# Fitting a minibinder to HrtA

A phenylalanine sits on a loop of HrtA, a putative hemin import ATP-binding protein, with a histidine, a proline and an arginine close by. That loop and the neighbouring helices and strands form the site for an 80-residue helical minibinder.

The target sequence: MGNVAIKADALVKWFGEGETKTTAVKSASFEANFGELLYIVGPSGSGKTTLLSMISGILKPNEGAVLVEGKNLWQMKSDDIADLRLHKIGFVFQDYHLFPRLTTVENVAIPLILKKMDWNEAIKVALEYLEIVGLKDRAQLQPVKLSGGEQQRVAIARAIAGHPDILIFDEPTASLDGDTGRKIVDFIKTKILNPQRCVIIVTHDSRIYEFADSIMKMEDGKIIGFERNTLHVA

The starting binder: MSEEEKDKFLKLLLKLFIIIFISAFTKKPPKLKKEYEELEEKIDKGIKKYFKKGVDLSEPYRKLNKAFTEKFEKELEKFL

Backbone model:
């Protein structure tokens, strides 16, 4: 019980009504654990993004339940769901979505300021997170001056600055070349994952599967397989 | 800072968040690159203006997150 970060129970999600109804997730059950890197994989249109949205408090399932750290997510009030997203969940998008006119360190500082940290203190703390991702020397640059891999590391630093228990990546290597993508995922596995953090990567990139602790396969809205990688990294 | 200025800034942020999440969900880039860039510029200026002045945006930000939770699916369905 104490190691389960997210539990999904028979989730169903459809969109539309009548003849235009489309069921994107067709009864999905799984668990994601603290201290583990879980991949959710499958072809485009398999329901991965819809499933991710339901477990992170973005889209309400039509049926089933989501428990986040033991709390029934979709029985909470809208304010409480929003607070859970703010304090417990970090999101890193395929396109990073860094604010282009803010510096690197200012981008990382945003979640700290939104939690009422003083601007000067937030910048100081954000520099510490940039050091964690190896970009302290680039703190004063705007995103346009950064490589794709560097921008991804800034997005990671921003996401972890809020101290999330659950960190979610949506297609984190899709915009990167193969070598850069592998380095980013290796970094996530070795430096970002820890016993108090659950990491989920949604991807269709088979070249990075070796980093996963578990791989959950989706097709046509259903979970069709689960593999646990028991290889221990020394 | 006036409540009107706070409301205007939050509406821009909500619009940006909806665009970003729809883009991620549909795997399509945001429509009309010029309009998206203008929105980002207004938000970047607002962030610097309000955050450095120590304006407390926590309650308005909670309202924004509540509005997002309540409105996102409806906005997404327009693109499905």
């Amino acid at each position: 019980m104490g190691n389960v970060a997210i539990k999904a129970d028979a989730l169903v999600k459809w969109f539309g009504e009548g003849e235009t109804k489309t069921t994107a997730v067709k009864s999905a059950s799984f668990e994601a654990n603290f201290g583990e890197l879980l991949y959710i994989v499958g072809p485009s249109g398999s329901g991965k993004t819809t499933l991710l949205s339901m477990i992170s408090g973005i889209l309400k399932p039509n049926e089933g339940a989501v428990l986040v750290e033991g709390k029934n997510l979709w029985q909470m009030k809208s304010d409480d769901i929003a607070d859970l997203r703010l304090h417990k969940i970090g999101f890193v998008f395929q396109d990073y979505h860094l604010f282009p006119r803010l510096t690197t360190v200012e981008n990382v500082a945003i979640p700290l300021i939104l939690k009422k940290m003083d601007w000067n203190e937030a910048i100081k703390v954000a520099l510490e997170y940039l050091e964690i991702v190896g970009l302290k020397d680039r703190a004063q640059l705007q995103p346009v001056k950064l490589s794709g891999g560097e921008q991804q590391r800034v997005a990671i630093a921003r996401a972890i600055a809020g101290h999330p228990d659950i960190l979610i990546f949506d297609e984190p290597t899709a915009s990167l070349d193969g070598d850069t993508g592998r380095k980013i995922v290796d970094f996530i596995k070795t430096k970002i994952l820890n016993p108090q953090r659950c990491v989920i990567i949604v991807t269709h990139d088979s070249r990075i599967y070796e980093f996963a602790d578990s791989i959950m396969k989706m097709e046509d809205g259903k979970i069709i397989g689960f593999e646990r990688n028991t290889l221990h990294v020394a | 800072m006036s409540e009107e200025e706070k409301d205007k800034f939050l509406k821009l942020l909500l619009k940006l968040f909806i665009i970003i999440f729809i883009s991620a969900f549909t795997k399509k880039p945001p429509k009309l690159k010029k309009e998206y860039e203008e929105l980002e510029e207004k938000i970047d200026k607002g962030i610097k203006k309000y955050f450095k002045k120590g304006v407390d945006l926590s309650e308005p930000y909670r309202k924004l997150n509540k509005a997002f939770t309540e409105k996102f699916e409806k906005e997404l369905e327009k693109f499905l």

Every structure and binding change here is computed by a model, and none is measured. Each variant makes replacements in the binder and is compared with the parent, the best design up to that point.

1. If you tried leucine in place of Ile47, glycine in place of Phe51 and asparagine in place of Tyr61, what would you anticipate for binding? Prediction: a large decline. In the parent, Ile47 in helix 2 rests on the target's Phe99 and Leu102. Phe51, further along, covers target residues Ile113, Leu114 and Trp119, while Tyr61 in helix 3 meets the target's Leu86 and Leu114. The variant has no reliable placement. Losing both rings from one hydrophobic patch could be responsible, but the replacements cannot be judged separately here.

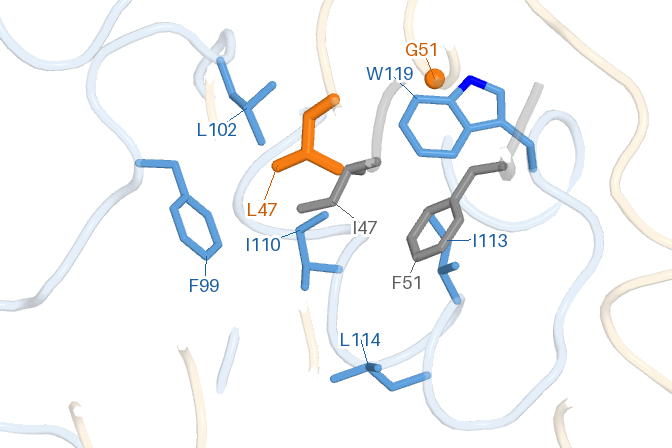
Leucine in place of Ile47 and glycine in place of Phe51 near the target's Phe99, Leu102, Ile113 and Trp119, with old side chains gray, new ones orange and target residues blue. Dashes in these pictures mark polar contacts in a single prediction; some don't hold up in repeat predictions, and the text doesn't count them.

2. What would you expect asparagine in place of Tyr61, alone, to do to binding strength? Prediction: probably weaken it greatly. Tyrosine spans the target's Leu86 and Leu114, whereas asparagine reaches only Leu114. A short polar amide seems a poor substitute for a broad ring against leucines. This replacement could by itself account for the previous decline.

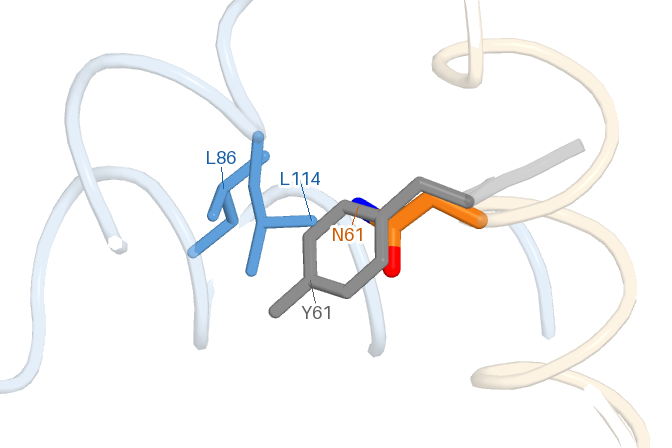
Asparagine in place of Tyr61, with the target's Leu86 and Leu114.

3. How would you rate leucine in place of Phe68? Prediction: very harmful, most likely. This helix 3 phenylalanine lies against Ile58 in a target loop, and with leucine the model cannot settle on a complex. Both side chains are hydrophobic, so the ring's size or flat shape probably matters, either against the target or in supporting the binder's fold.

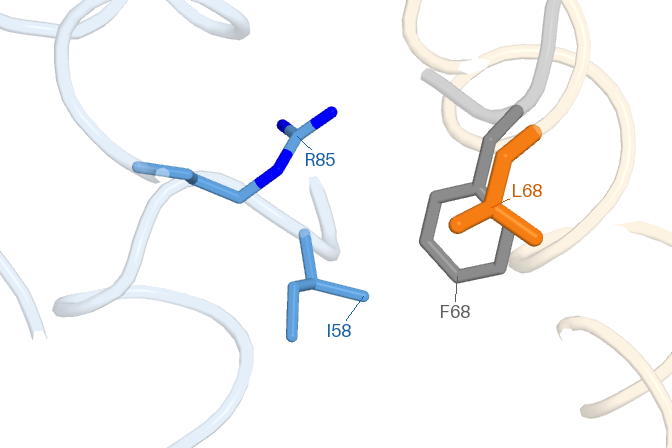
Leucine in place of Phe68, with the target's Ile58 and Arg85.

4. What happens if we go with valine in place of Glu40, proline in place of Phe51 and asparagine in place of Leu80? Prediction: binding gets much weaker. In the parent, Glu40 touches the target's Pro100, Phe51 covers the patch around target Leu114, and the terminal Leu80 meets target Phe15. No dependable pose emerges. Proline lacks the backbone hydrogen a helix needs and may distort helix 2, though the other replacements could contribute.

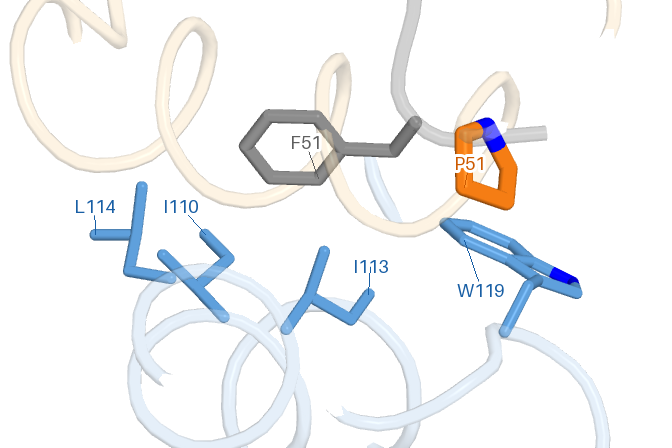
Proline in place of Phe51, laid onto the parent's pose beside the target's Ile113, Leu114 and Trp119.

5. What would you anticipate from tryptophan in place of Ile20, glutamine in place of Glu41, tyrosine in place of Lys48 and threonine in place of Glu70? Prediction: a decline in binding. Trp20 in helix 1 keeps the target's Phe93 and His97 and adds Phe99, and Gln41 stays against target Arg101. Tyr48 trades a salt bridge to target Glu106 for a hydrogen bond, while Thr70 lets go of target Ser78. Elsewhere, the binder's Phe25 and Leu76 lose target Leu59, and its Tyr61 loses target Leu86. Local gains may come at the price of a poorer overall fit.

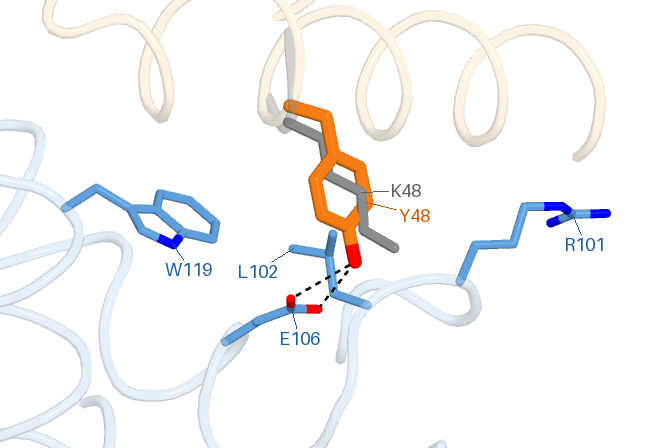
Tyrosine in place of Lys48, with the target's Leu102, Glu106 and Trp119.

6. What would you expect from tryptophan in place of Phe21, valine in place of Ile43 and glycine in place of Phe51? Prediction: probably stronger binding, and this variant becomes the parent. Trp21 in helix 1 keeps the target's Ile58 and Phe93 and extends to Phe91, a hydrophobic cluster suited to a larger ring. Val43 still meets target Phe99, and the binder's Asp44 gains a salt bridge to target Arg101. Gly51 only grazes the patch that phenylalanine covered, so that ring appears dispensable here. No single replacement can claim the gain.

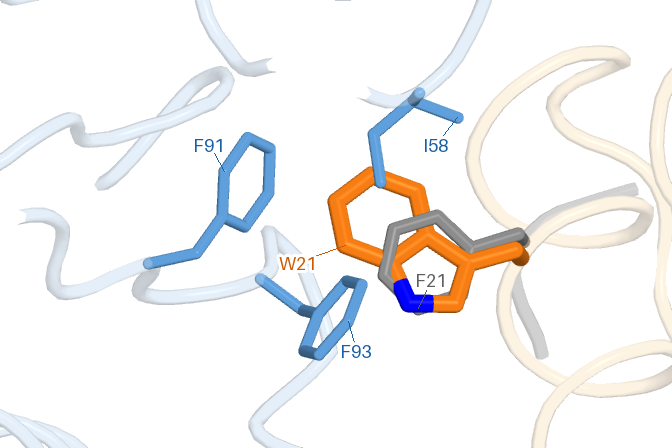
Tryptophan in place of Phe21, with the target's Ile58, Phe91 and Phe93.

7. How would you rate glutamine in place of Leu16, tryptophan in place of Phe25, aspartate in place of Glu37 and glutamine in place of Ile47? Prediction: very harmful to binding, most likely. The parent's Leu16 and Ile47 both press on the target's Phe99, Phe25 sits among target Phe15, Thr49, Thr50 and Leu59, and Glu37 merely brushes target Arg101. The variant's position is uncertain. Polar glutamines around Phe99 are one plausible cause, and crowding by Trp25 is another.

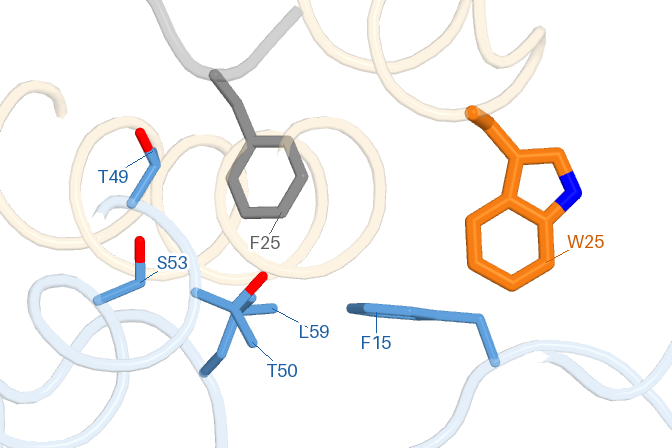
Tryptophan in place of Phe25, laid onto the parent's pose near the target's Phe15, Thr49, Thr50 and Leu59.

8. What happens with threonine in place of Phe25, lysine in place of Asp44, alanine in place of Ser58 and methionine in place of Leu76? Prediction: binding gets far weaker. The parent's Asp44 forms a salt bridge with the target's Arg101 and a hydrogen bond to its backbone, so lysine would bring like charges together. Phe25 and Leu76 share target Phe15 and Leu59, and Ser58 touches target Lys115. With no trustworthy pose for the variant, repulsion is only one candidate explanation.

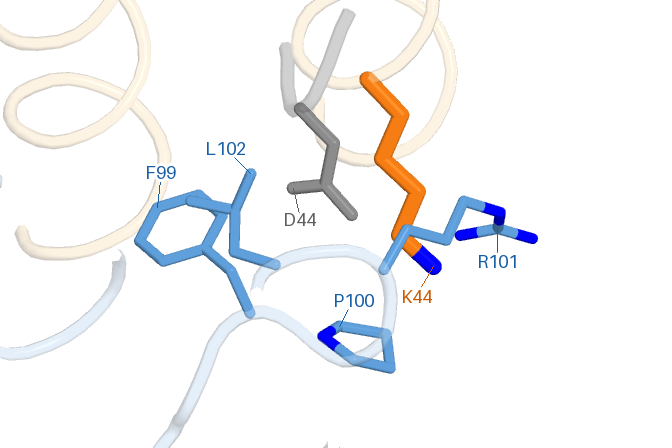
Lysine in place of Asp44, laid onto the parent's pose beside the target's Phe99, Arg101 and Leu102.

9. If you tried isoleucine in place of Phe25, what would you anticipate? Prediction: an improvement in binding, giving a new parent. At this helix 1 position, isoleucine gives up the ring's contacts with target Phe15, Thr49, Thr50 and Leu59 and settles against target Ser53. Nearby, the binder's Lys27 gains a hydrogen bond to target Thr49. The contacts alone do not explain the gain, but a compact hydrophobic side chain may let this end of the helix seat more comfortably.

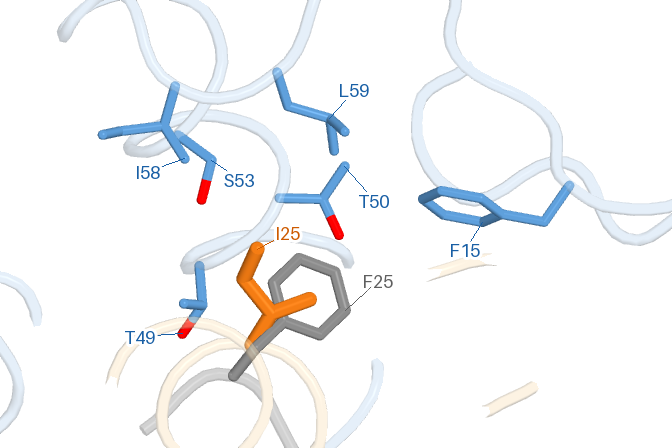
Isoleucine in place of Phe25, with the target's Phe15, Thr49, Ser53 and Leu59.

10. What would you expect from threonine in place of Leu16, glutamate in place of Tyr61, tyrosine in place of Phe68 and glutamine in place of Glu70? Prediction: probably much weaker binding. The original side chains meet the target at Phe99, the Leu86 and Leu114 pair, Ile58 and Ser78, respectively. The model finds no convincing arrangement for the variant. Putting a charge against leucines is a likely cost, although positions 61 and 68 have each proved sensitive alone.

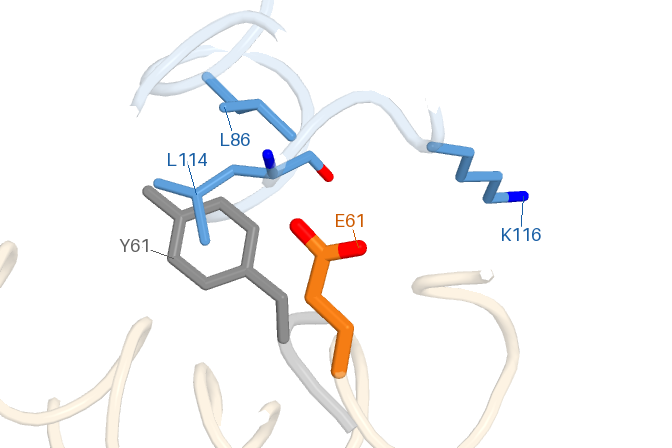
Glutamate in place of Tyr61, with the target's Leu86, Leu114 and Lys116.

11. How would you rate proline in place of Lys27, aspartate in place of Glu70 and valine in place of Leu80? Prediction: harmful to binding, most likely. From the loop after helix 1, Lys27 hydrogen-bonds to the target's Thr49 and Gln94 and forms a salt bridge with Asp170. Proline keeps none of this. Asp70 makes a hydrogen bond to target Ser78 and Val80 stays on target Phe15, so the lost lysine is the leading suspect, though it is not tested alone.

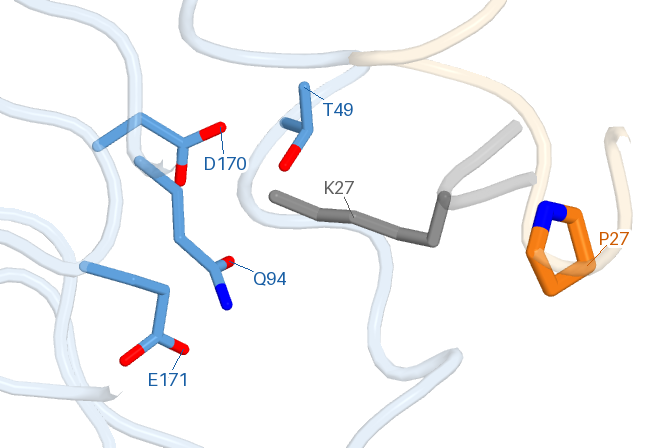
Proline in place of Lys27, with the target's Thr49, Gln94 and Asp170.

12. What happens if we go with phenylalanine in place of Trp21, aspartate in place of Glu40 and serine in place of Asp44? Prediction: binding is roughly unchanged, and the parent stays. Phe21 no longer reaches the target's Phe91. Ser44 loses its links to target Arg101 but touches Phe99 and Leu102, while Asp40 moves from target Pro100 to Phe99 and hydrogen-bonds to His97. Gains and losses may cancel, and neither the tryptophan nor the salt bridge looks indispensable.

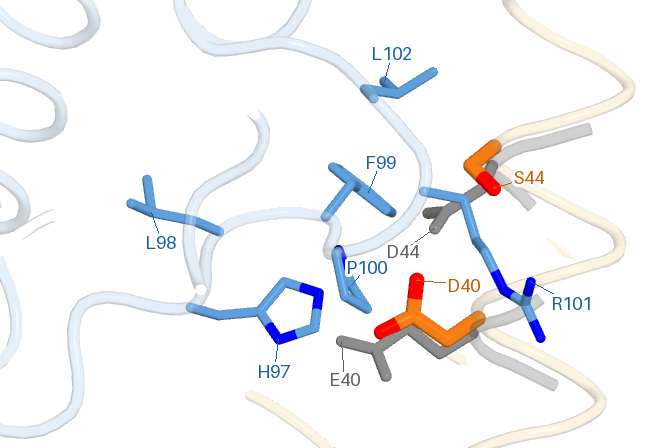
Serine in place of Asp44 and aspartate in place of Glu40, along the target's loop from His97 to Leu102.

13. What would you anticipate from histidine in place of Tyr61? Prediction: a steep decline in binding. Histidine still touches the target's Leu86 and Leu114, so the partners at this position do not explain it. Its smaller, more polar ring may cover them less well. Farther away, the binder's Ile25 loses target Ser53 and its Asp44 loses the salt bridge to target Arg101, suggesting a wider shift.

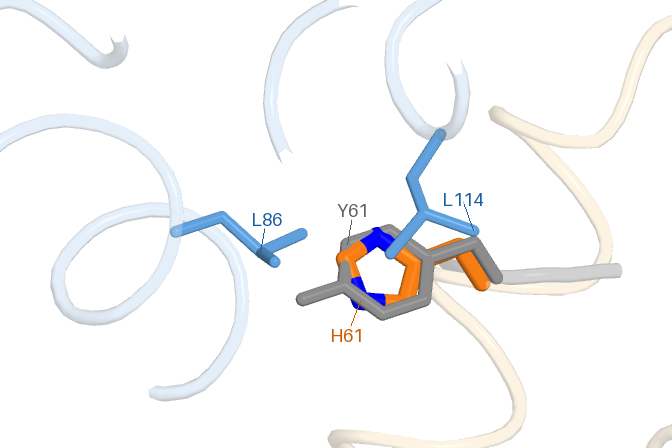
Histidine in place of Tyr61, with the target's Leu86 and Leu114.

14. What would you expect from threonine in place of Val43, arginine in place of Tyr61 and valine in place of Lys66? Prediction: probably a sharp weakening of binding. Threonine adds a hydroxyl where Val43 meets the target's Phe99, and valine cannot make Lys66's salt bridge to target Asp79. Arginine puts a charge where tyrosine covers the target's leucines, near its Lys115 and Lys116. No clear pose results, and any of these could contribute.

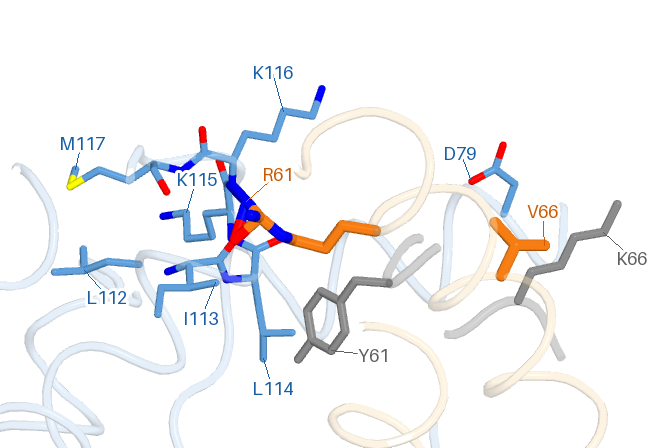
Arginine in place of Tyr61 and valine in place of Lys66, with the target's Asp79, Leu114, Lys115 and Lys116.

15. How would you rate isoleucine in place of Glu40, serine in place of Asp44, leucine in place of Ile47 and tyrosine in place of Lys48? Prediction: beneficial to binding, most likely, and all four are carried forward. Along helix 2, Ile40 extends its reach from the target's Pro100 to His97 and Phe99. Ser44 gives up the salt bridge to target Arg101 but keeps the hydrogen bond to its backbone. Leu47 retains target Phe99 and Ile110, and Tyr48 lies against target Leu102, Glu106 and Trp119 without lysine's salt bridge. The binder's Tyr36 also gains a hydrogen bond to target His97. Together, uncharged side chains seem to suit this largely hydrophobic stretch.

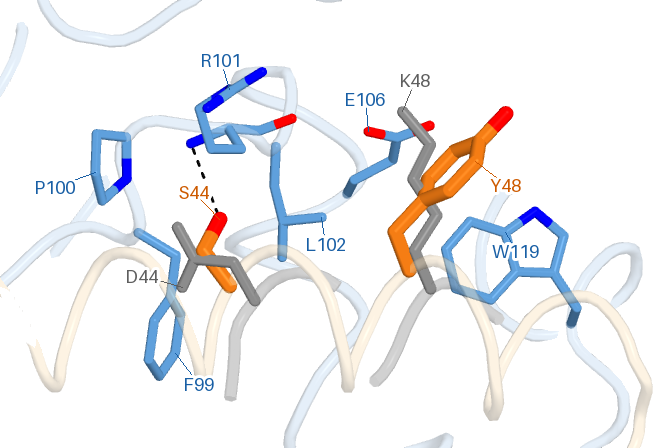
Serine in place of Asp44 and tyrosine in place of Lys48, with the target's Phe99, Arg101, Glu106 and Trp119.

16. What happens with asparagine in place of Tyr61 in this parent? Prediction: binding gets much weaker. The ring's contacts with the target's Leu86 and Leu114 are given up, and this time the model cannot place the binder with confidence. The reworked helix 2 apparently does not compensate.

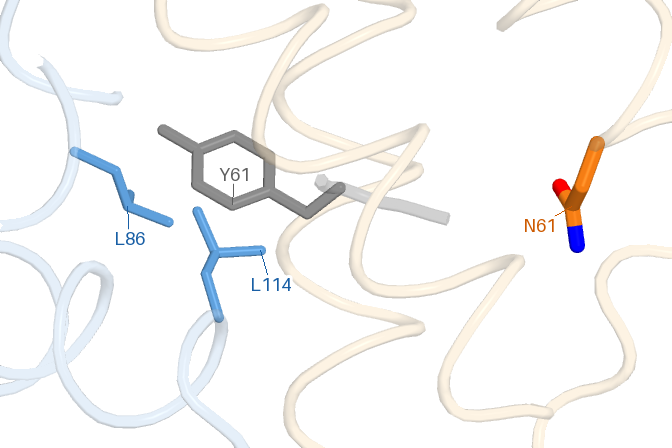
Asparagine in place of Tyr61, laid onto the parent's pose beside the target's Leu86 and Leu114.

17. If you tried methionine in place of Ser23, what would you anticipate? Prediction: essentially no change in binding, so serine stays. This helix 1 serine has no lasting contact with the target, and methionine only skims the target's His97. Extra hydrophobic length probably offers little when it has so little to rest against.

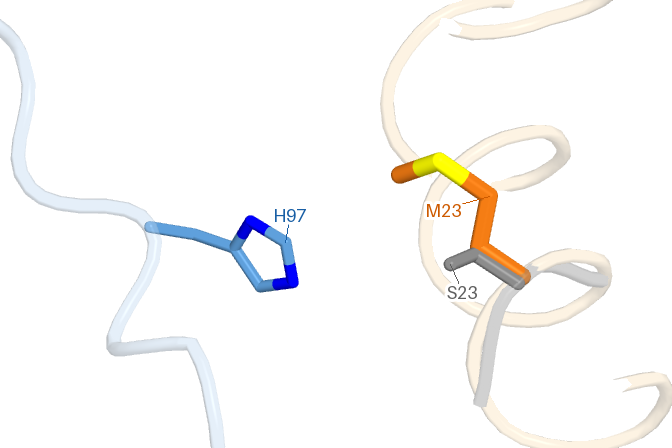
Methionine in place of Ser23, with the target's His97.

18. What would you expect from threonine in place of Ser2, phenylalanine in place of Leu10 and asparagine in place of Tyr61? Prediction: probably far weaker binding. Neither Ser2, at the start of the chain, nor Leu10 in helix 1 holds onto the target in the parent, and the variant has no credible pose. Asn61 alone already causes a large predicted loss, so removing the ring from the target's leucines is the simplest explanation.

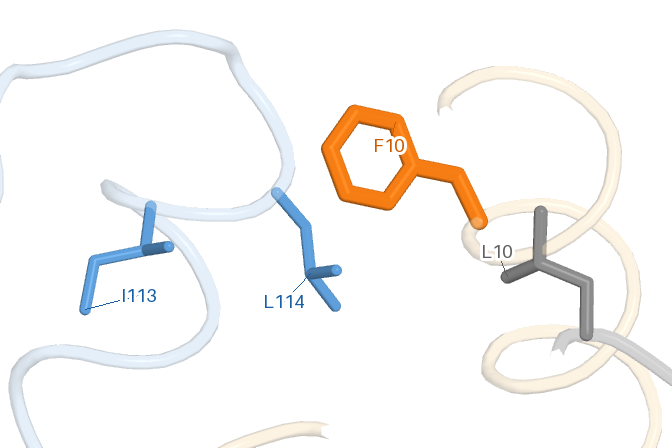
Phenylalanine in place of Leu10, laid onto the parent's pose with the target's Ile113 and Leu114.

The best design overall is variant 15, which is predicted to bind far better than the start and has a confidently modelled interface. It carries Trp21, Ile25, Ile40, Val43, Ser44, Leu47, Tyr48 and Gly51.

Its sequence: MSEEEKDKFLKLLLKLFIIIWISAITKKPPKLKKEYEELIEKVSKGLYKYGKKGVDLSEPYRKLNKAFTEKFEKELEKFL

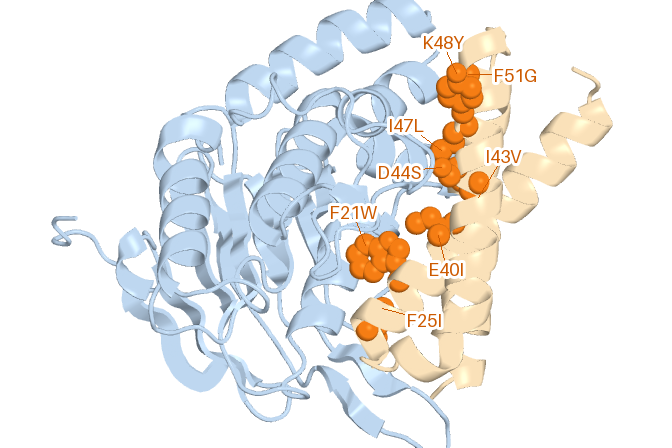
The whole final complex, with the target pale blue, the binder pale orange and side chains that differ from the start as orange spheres.

So what does HrtA want from a binder? The predictions most clearly favor tyrosine at binder position 61, against the target's Leu86 and Leu114, and phenylalanine at 68, against its Ile58. They prefer isoleucine to phenylalanine at 25, near target Ser53 and Leu59. An aromatic ring at 21 suits target Ile58 and Phe93.

Around the target's Phe99 loop, they favor hydrophobic side chains at binder positions 40, 43 and 47, a small hydrogen-bonding residue at 44 and tyrosine at 48, though that evidence comes from combined replacements. Position 51 can do without a ring. The favored design also keeps Lys27 paired with target Asp170, and Phe72, Leu76 and Leu80 over the patch formed by target Phe15 and Leu59.

The predictions argue against smaller polar or charged residues at 61 and against leucine at 68. More tentatively, they discourage proline at 27 or 51, a positive charge at 44 and polar replacements for the hydrophobic side chains facing the target's Phe99.